# Side-chain changes in a minibinder against a DUF1877 family protein

The target was a DUF1877 family protein from Rhodobacterales.

Target sequence: MGLDMGFVKRRAQTEIAYLRNHSQFANSFFELDLPPSEDDSTDFQIEDWMVEAVACQWDTDDTEVARAEAALSEAEFERICWSHEYDHDTSELRAAYRRILERLHEAVTASDPVVCYWSA

Starting binder: SKEERREVREYFQERLRELAAEKRRLLSEAEAAGDEEEIRRVERLLRRLFKALMKAYIEALRAAS

Co-folded model of the target and the binder:
């Protein structure tokens, strides 16, 4: 069973991140009590404050996370995103999620909006 | 109630938008000045403020439901 979550630039259609079976990360956005989309889709636009709020949830002073973050290659980042959250320990997950949030933070300050979408 | 929950959402999300905008403004000024100490100070302070505001938001949502 899986819930997939994607972040894409609306106009360019470039993918910022895609996660397969990462319900913990997905729930951090759901808990923001976002209104339903206008067209009955599960898509919603990501705003700057949302990224900041979610980043607070995943913030930590744990040195194991800092070390995991420093060692996290792009290939390993993609592998973590494409495999189930239960396949990875907490420090790996937090490192990957913090990278996604950093990318979202950069993306939401540009003119092309960021959209989050769900896929099954 | 649904109306109370909507009012809470609108109030707090606007406050959160304002806080995010203020963080961007402060960081932009510190980065332009090359002031690494100010960058760290702003990030640390705003992290605390976001956590506090989010806690208040979630508690208010719960109370309104």
């Amino acid at each position: 069973m899986g819930l997939d979550m994607g972040f894409v630039k609306r106009r360019a259609q470039t993918e910022i991140a895609y996660l397969r079976n990462h319900s913990q990360f997905a729930n951090s956005f759901f808990e923001l009590d976002l209104p339903p989309s206008e067209d009955d889709s599960t898509d919603f636009q990501i705003e700057d404050w949302m990224v900041e709020a979610v980043a607070c949830q995943w913030d930590t002073d744990d040195t194991e996370v800092a070390r995991a973050e420093a060692a996290l290659s792009e290939a390993e980042f993609e592998r973590i995103c494409w495999s189930h959250e239960y396949d990875h320990d907490t420090s790996e997950l937090r490192a990957a999620y913090r990278r996604i949030l950093e990318r979202l933070h950069e993306a939401v300050t540009a003119s092309d909006p960021v959209v989050c979408y769900w896929s099954a | 109630s649904k109306e109370e929950r909507r009012e809470v959402r609108e109030y707090f999300q606007e406050r959160l938008r304002e806080l995010a905008a203020e963080k961007r403004r402060l960081l932009s000024e510190a980065e332009a000045a090359g002031d690494e100490e100010e960058i760290r100070r702003v990030e640390r302070l705003l992290r605390r403020l976001f956590k506090a505001l989010m806690k208040a938001y979630i508690e208010a949502l719960r109370a309104a439901s």

All structures and binding outcomes here were computed predictions, not measurements.

## Variant 1: M54→V

M54→V was predicted to be better than the starting design. On the binder's second helix, methionine had rested against target L32 and A53. Valine kept only A53, while binder Y57 settled against L32 and binder R9 lost a hydrogen bond to the target's D33 backbone. The smaller side chain may have let its neighbors fit more closely. The change was carried forward.

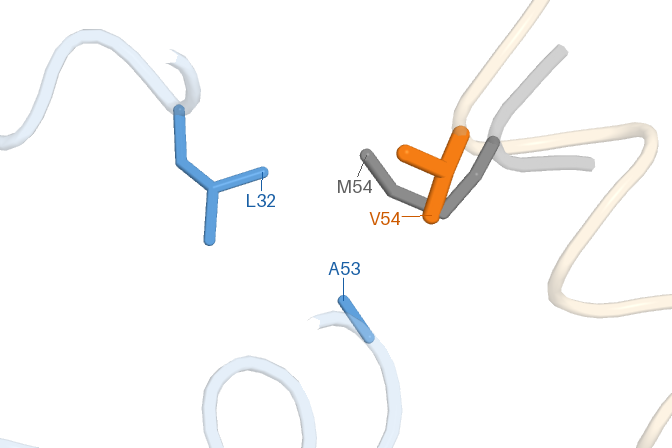
M54→V beside target L32 and A53, with the old side chain gray, the new one orange and target residues blue. These views use one predicted model apiece and draw its polar contacts as dashes; a bond that most other predictions lack is treated as absent in the text.

## Variant 2: R47→M

The R47→M variant was modelled as engaging the target more strongly than the best design so far. This second-helix arginine had formed a salt bridge with target D59. Methionine gave that up but still touched D59 and also reached target C56, suggesting that nonpolar packing was worth more here than the charge pair. M47 was kept.

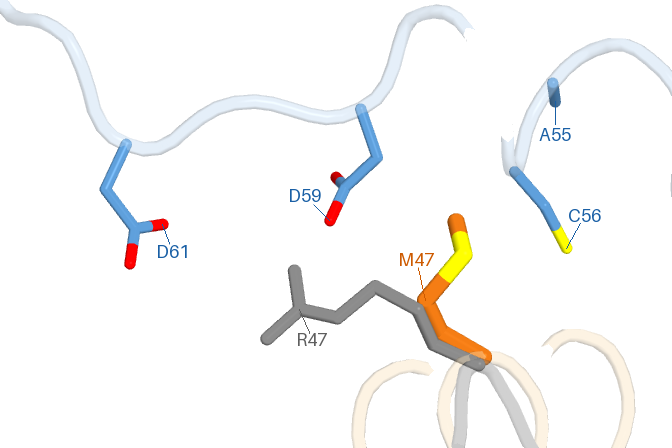
R47→M with target A55, C56, D59 and D61.

## Variant 3: A20→K

With A20→K, the complex was expected to be far less stable. Alanine on the binder's first helix had sat against target W49, and with lysine the binder could not be placed reliably. A long, charged side chain probably had no room beside that ring. A20 stayed.

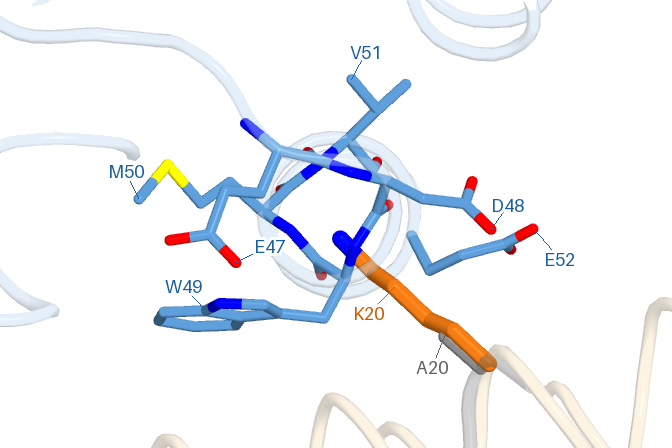
A20→K overlaid on the earlier pose, near target D48, W49 and E52.

## Variant 4: A20→R

For A20→R, the prediction was far worse. Replacing alanine's contact with target W49 again left no dependable bound structure. Nearby acidic target residues might have welcomed a positive charge, so the two failures pointed toward a lack of space. The change was dropped.

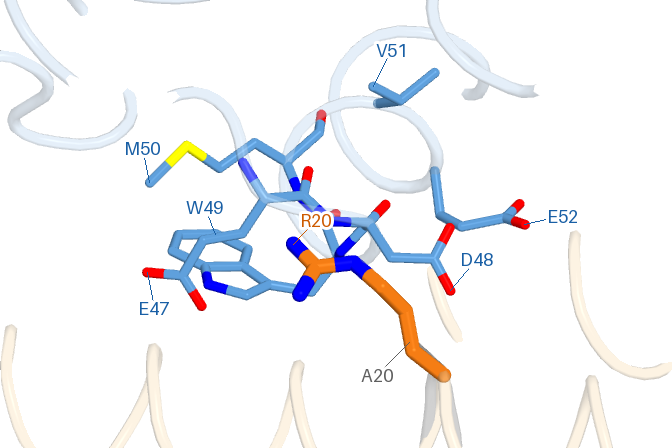
A20→R overlaid on the earlier pose, near target E47, D48 and W49.

## Variant 5: K23→Y

The K23→Y variant was predicted to engage the target far less strongly. The first-helix lysine had lain along target E52 and paired with its charge, whereas tyrosine gave no trustworthy binding arrangement. Lost charge, added bulk or both could have been responsible. K23 was retained.

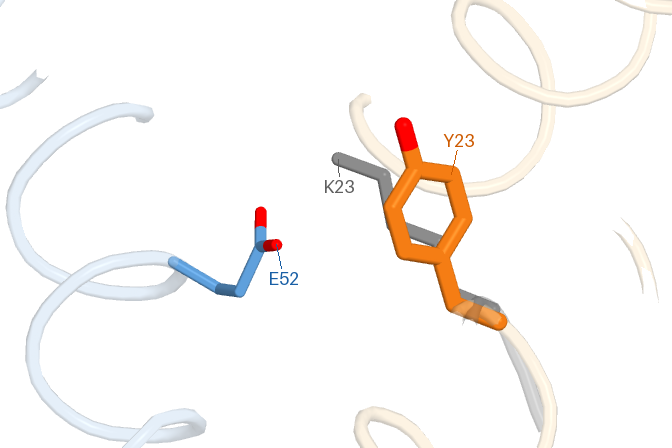
K23→Y superimposed on the earlier pose beside target E52.

## Variant 6: L46→F and I58→K

Once the binder acquired L46→F and I58→K, the computed complex was more stable. Both sat on the second helix, where position 46 made no consistent target contact with either side chain. I58 had touched target E31 and L32. Lysine preserved the L32 contact, formed a salt bridge with E31 and hydrogen-bonded to target Q57. Elsewhere, binder L16 gained contact with target A53, and binder R17 lost its salt bridge to target E47.

Lysine plausibly suited this spot because its carbon chain could cover leucine while its tip reached polar partners. Neither change was tried alone, however, so the credit could not be divided. Both were carried forward.

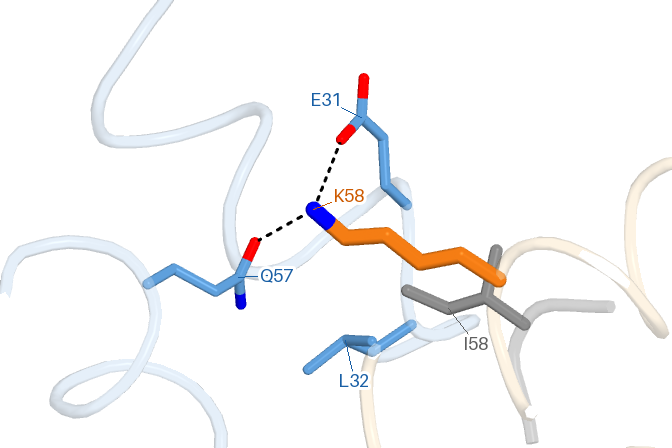
I58→K with target E31, L32 and Q57.

## Variant 7: R5→N

R5→N made essentially no difference to the prediction. Early in the first helix, arginine had hydrogen-bonded to S37 in a target loop, while asparagine only grazed target D33 and S37. That bond apparently contributed little. R5 stayed.

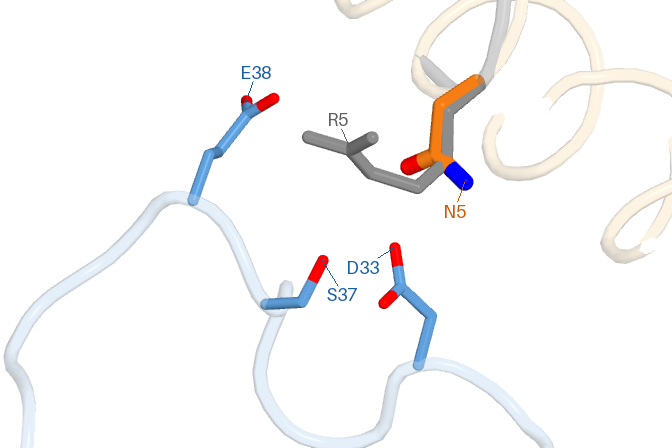
R5→N near target D33, S37 and E38.

## Variant 8: K51→F

The K51→F variant was modelled as binding far less strongly than the best design so far. The second-helix lysine had leaned on target C56 and D59, forming a salt bridge with the latter. Phenylalanine left the binder's placement uncertain, perhaps because a rigid, uncharged ring was a poor partner for the aspartate. K51 was kept.

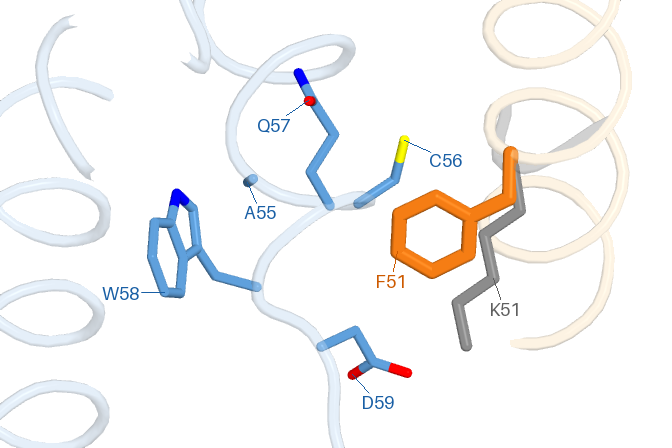
K51→F overlaid on the earlier pose, near target C56, Q57 and D59.

## Variant 9: R5→Q and Q13→D

With R5→Q and Q13→D together, the complex was expected to be far less stable. Binder R5 had bonded to target S37, while Q13, also on the first helix, had touched target W49 and hydrogen-bonded to the target's L32 backbone. Neither replacement held a lasting contact, and the binder shifted.

Since position 5 had tolerated asparagine, Q13→D was the likelier cause. Aspartate is shorter, lacks glutamine's hydrogen-bond donor and would bring negative charge toward an acidic surface. Neither change was kept.

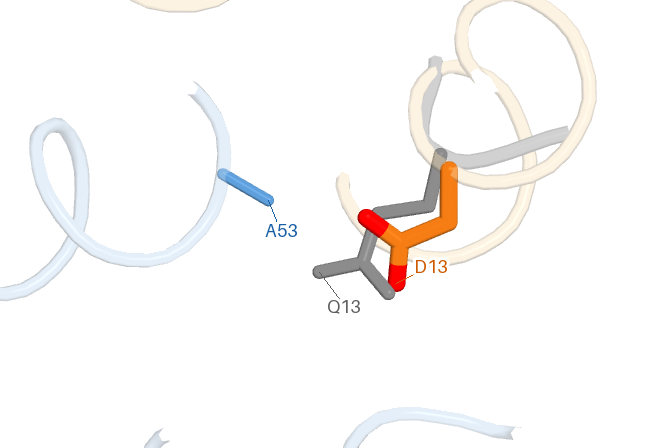
Q13→D near target A53, with the old binder overlaid on the new pose.

## Variant 10: F12→Y

For F12→Y, the predicted result was about the same. Neither ring made sustained contact with the target from this first-helix position, so the added hydroxyl had no evident partner there. F12 remained.

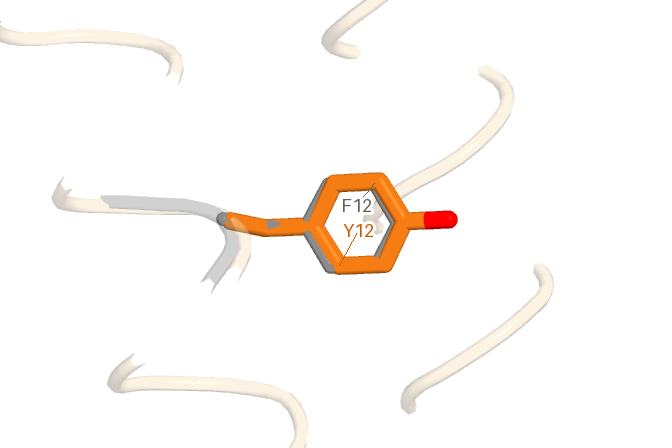
F12→Y, with no target residue close enough to draw.

## Variant 11: M47→K and V54→I

The variant carrying M47→K and V54→I was predicted to engage the target less strongly. Lysine restored a salt bridge to target D59 but lost methionine's contact with target C56. Valine had by now nestled against target A53, C56 and Q57, whereas isoleucine touched only A53.

The binder also lost L16's contact with target A53, K51's packing against target D59 and K58's hydrogen bond to target Q57. In return, binder R17 paired with target E47 and binder L61 met target D33. Poorer packing around the target helix was a plausible explanation, though neither change was isolated. Both were dropped.

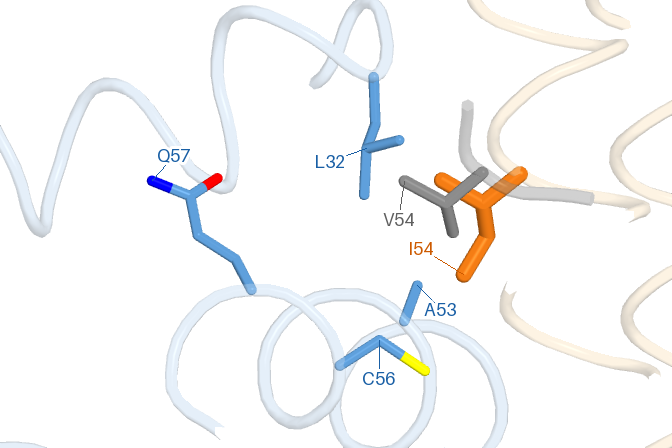
V54→I with target L32, A53, C56 and Q57.

## Variant 12: Q13→N

With Q13→N, the modelled complex was about as stable as before. Asparagine lost the hydrogen bond to the target's L32 backbone but stayed against target W49. The bond therefore looked dispensable, and the earlier aspartate result more likely reflected charge or the lost W49 contact. Q13 stayed.

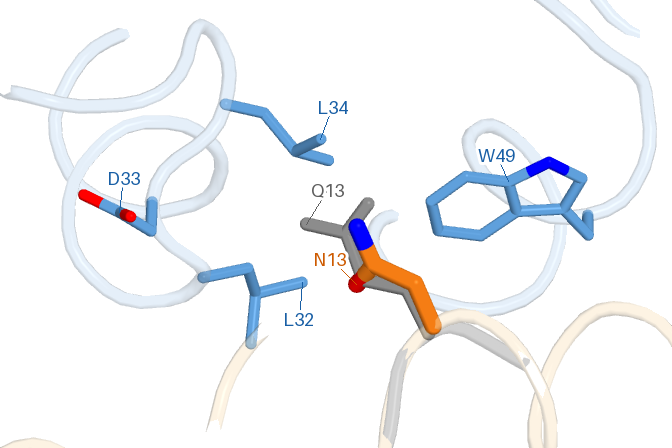
Q13→N with target L32, D33, L34 and W49.

## Variant 13: K58→P

K58→P left the prediction about the same. Proline kept the contact with target L32 but gave up the salt bridge to target E31 and the hydrogen bond to Q57. Binder L61 switched from target L32 to D33. The contacts did not explain this tolerance, especially as proline usually strains a helix, and it cast doubt on the value of lysine's polar interactions. K58 was retained.

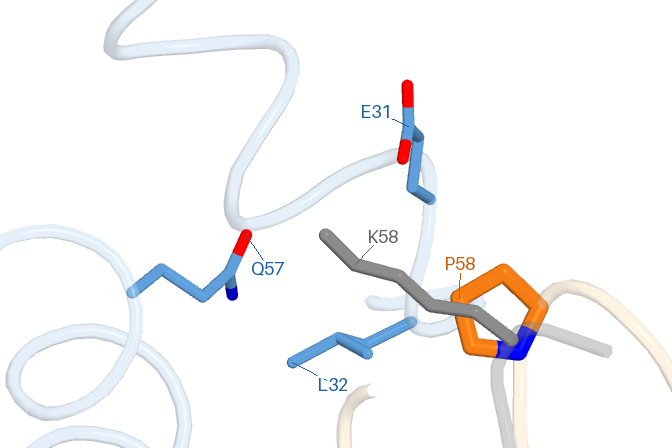
K58→P with target E31, L32 and Q57.

## Variant 14: F50→H and Y57→W

The variant combining F50→H and Y57→W was computed to bind far less strongly. On the second helix, F50 had covered target E52 and C56, while Y57 had pressed against target L32 and hydrogen-bonded to its backbone. No reliable complex emerged with the replacements. Histidine is more polar than phenylalanine, and tryptophan is bulkier than tyrosine and lacks its hydroxyl, so either could have done the damage. Both were discarded.

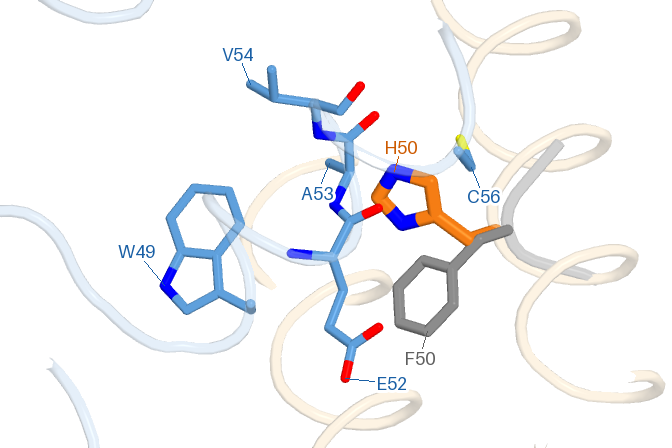
F50→H superimposed on the earlier pose, near target E52, A53 and C56.

## Variant 15: R5→Q

With R5→Q alone, the complex was expected to be about as stable as before. Glutamine lost the bond to target S37 and found no regular partner. This pointed more firmly to Q13→D as the harmful change in variant 9. R5 stayed.

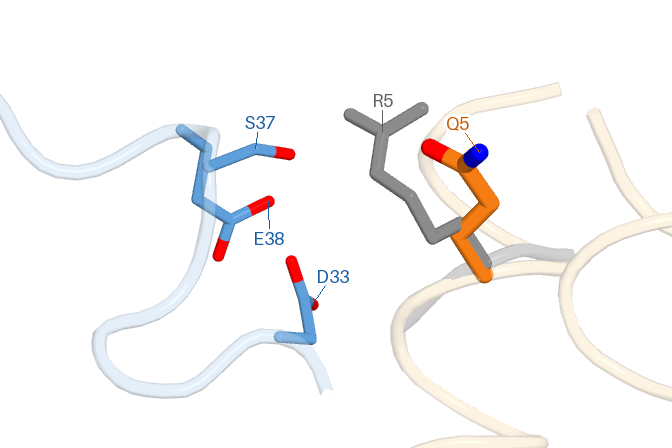
R5→Q near target D33, S37 and E38.

## Variant 16: R5→P

For R5→P, the prediction showed no real difference. The bond to target S37 disappeared with nothing in its place. Proline was perhaps tolerated because it sat near the start of the helix. The change was not adopted.

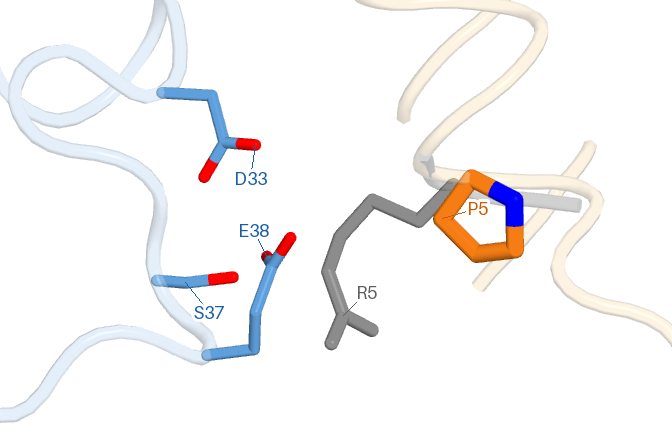
R5→P near target D33, S37 and E38.

## Variant 17: L16→Y

The L16→Y variant was predicted to engage the target far less strongly than the best design so far. Both side chains reached target W49 and A53 from the first helix, and binder R17 even regained its salt bridge to target E47. The contacts alone did not explain the loss, though crowding or a buried hydroxyl might have. L16 was kept.

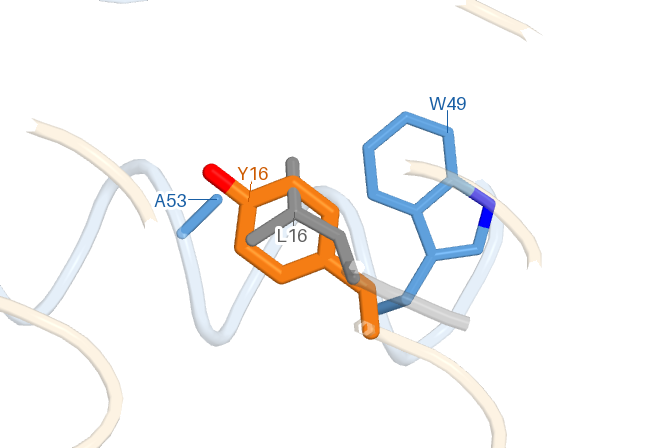
L16→Y with target W49 and A53.

## The best design and what the target wanted

The best design was variant 6, which carried L46→F, R47→M, M54→V and I58→K. It was predicted to bind far better than the start, with a confidently modelled interface.

Final binder: SKEERREVREYFQERLRELAAEKRRLLSEAEAAGDEEEIRRVERLFMRLFKALVKAYKEALRAAS

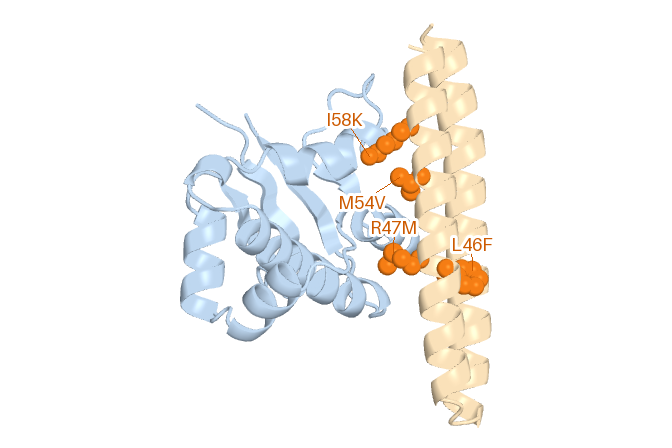
The final complex, with the target pale blue, the binder pale orange and side chains that differ from the start as orange spheres.

The predictions favored close packing against target L32, W49, A53 and C56. On the binder's first helix, that meant a small A20, an aliphatic L16 and a neutral amide at position 13. On the second, it meant a flexible, nonpolar M47 and a compact V54, alongside the aromatic F50 and Y57, which were only tested together.

Around that patch, the predictions favored binder K23 and K51 opposite target E52 and D59. Binder R9 and R24 also formed salt bridges but were never varied. Charge pairs were not always valuable: methionine outperformed arginine at position 47, and position 58 tolerated proline, which still touched target L32. Binder positions 5 and 12 accepted every replacement tried singly.

The changes to avoid, by these predictions, were long side chains at binder position 20, aromatic rings in place of L16, K23 or K51, and probably a negative charge at position 13.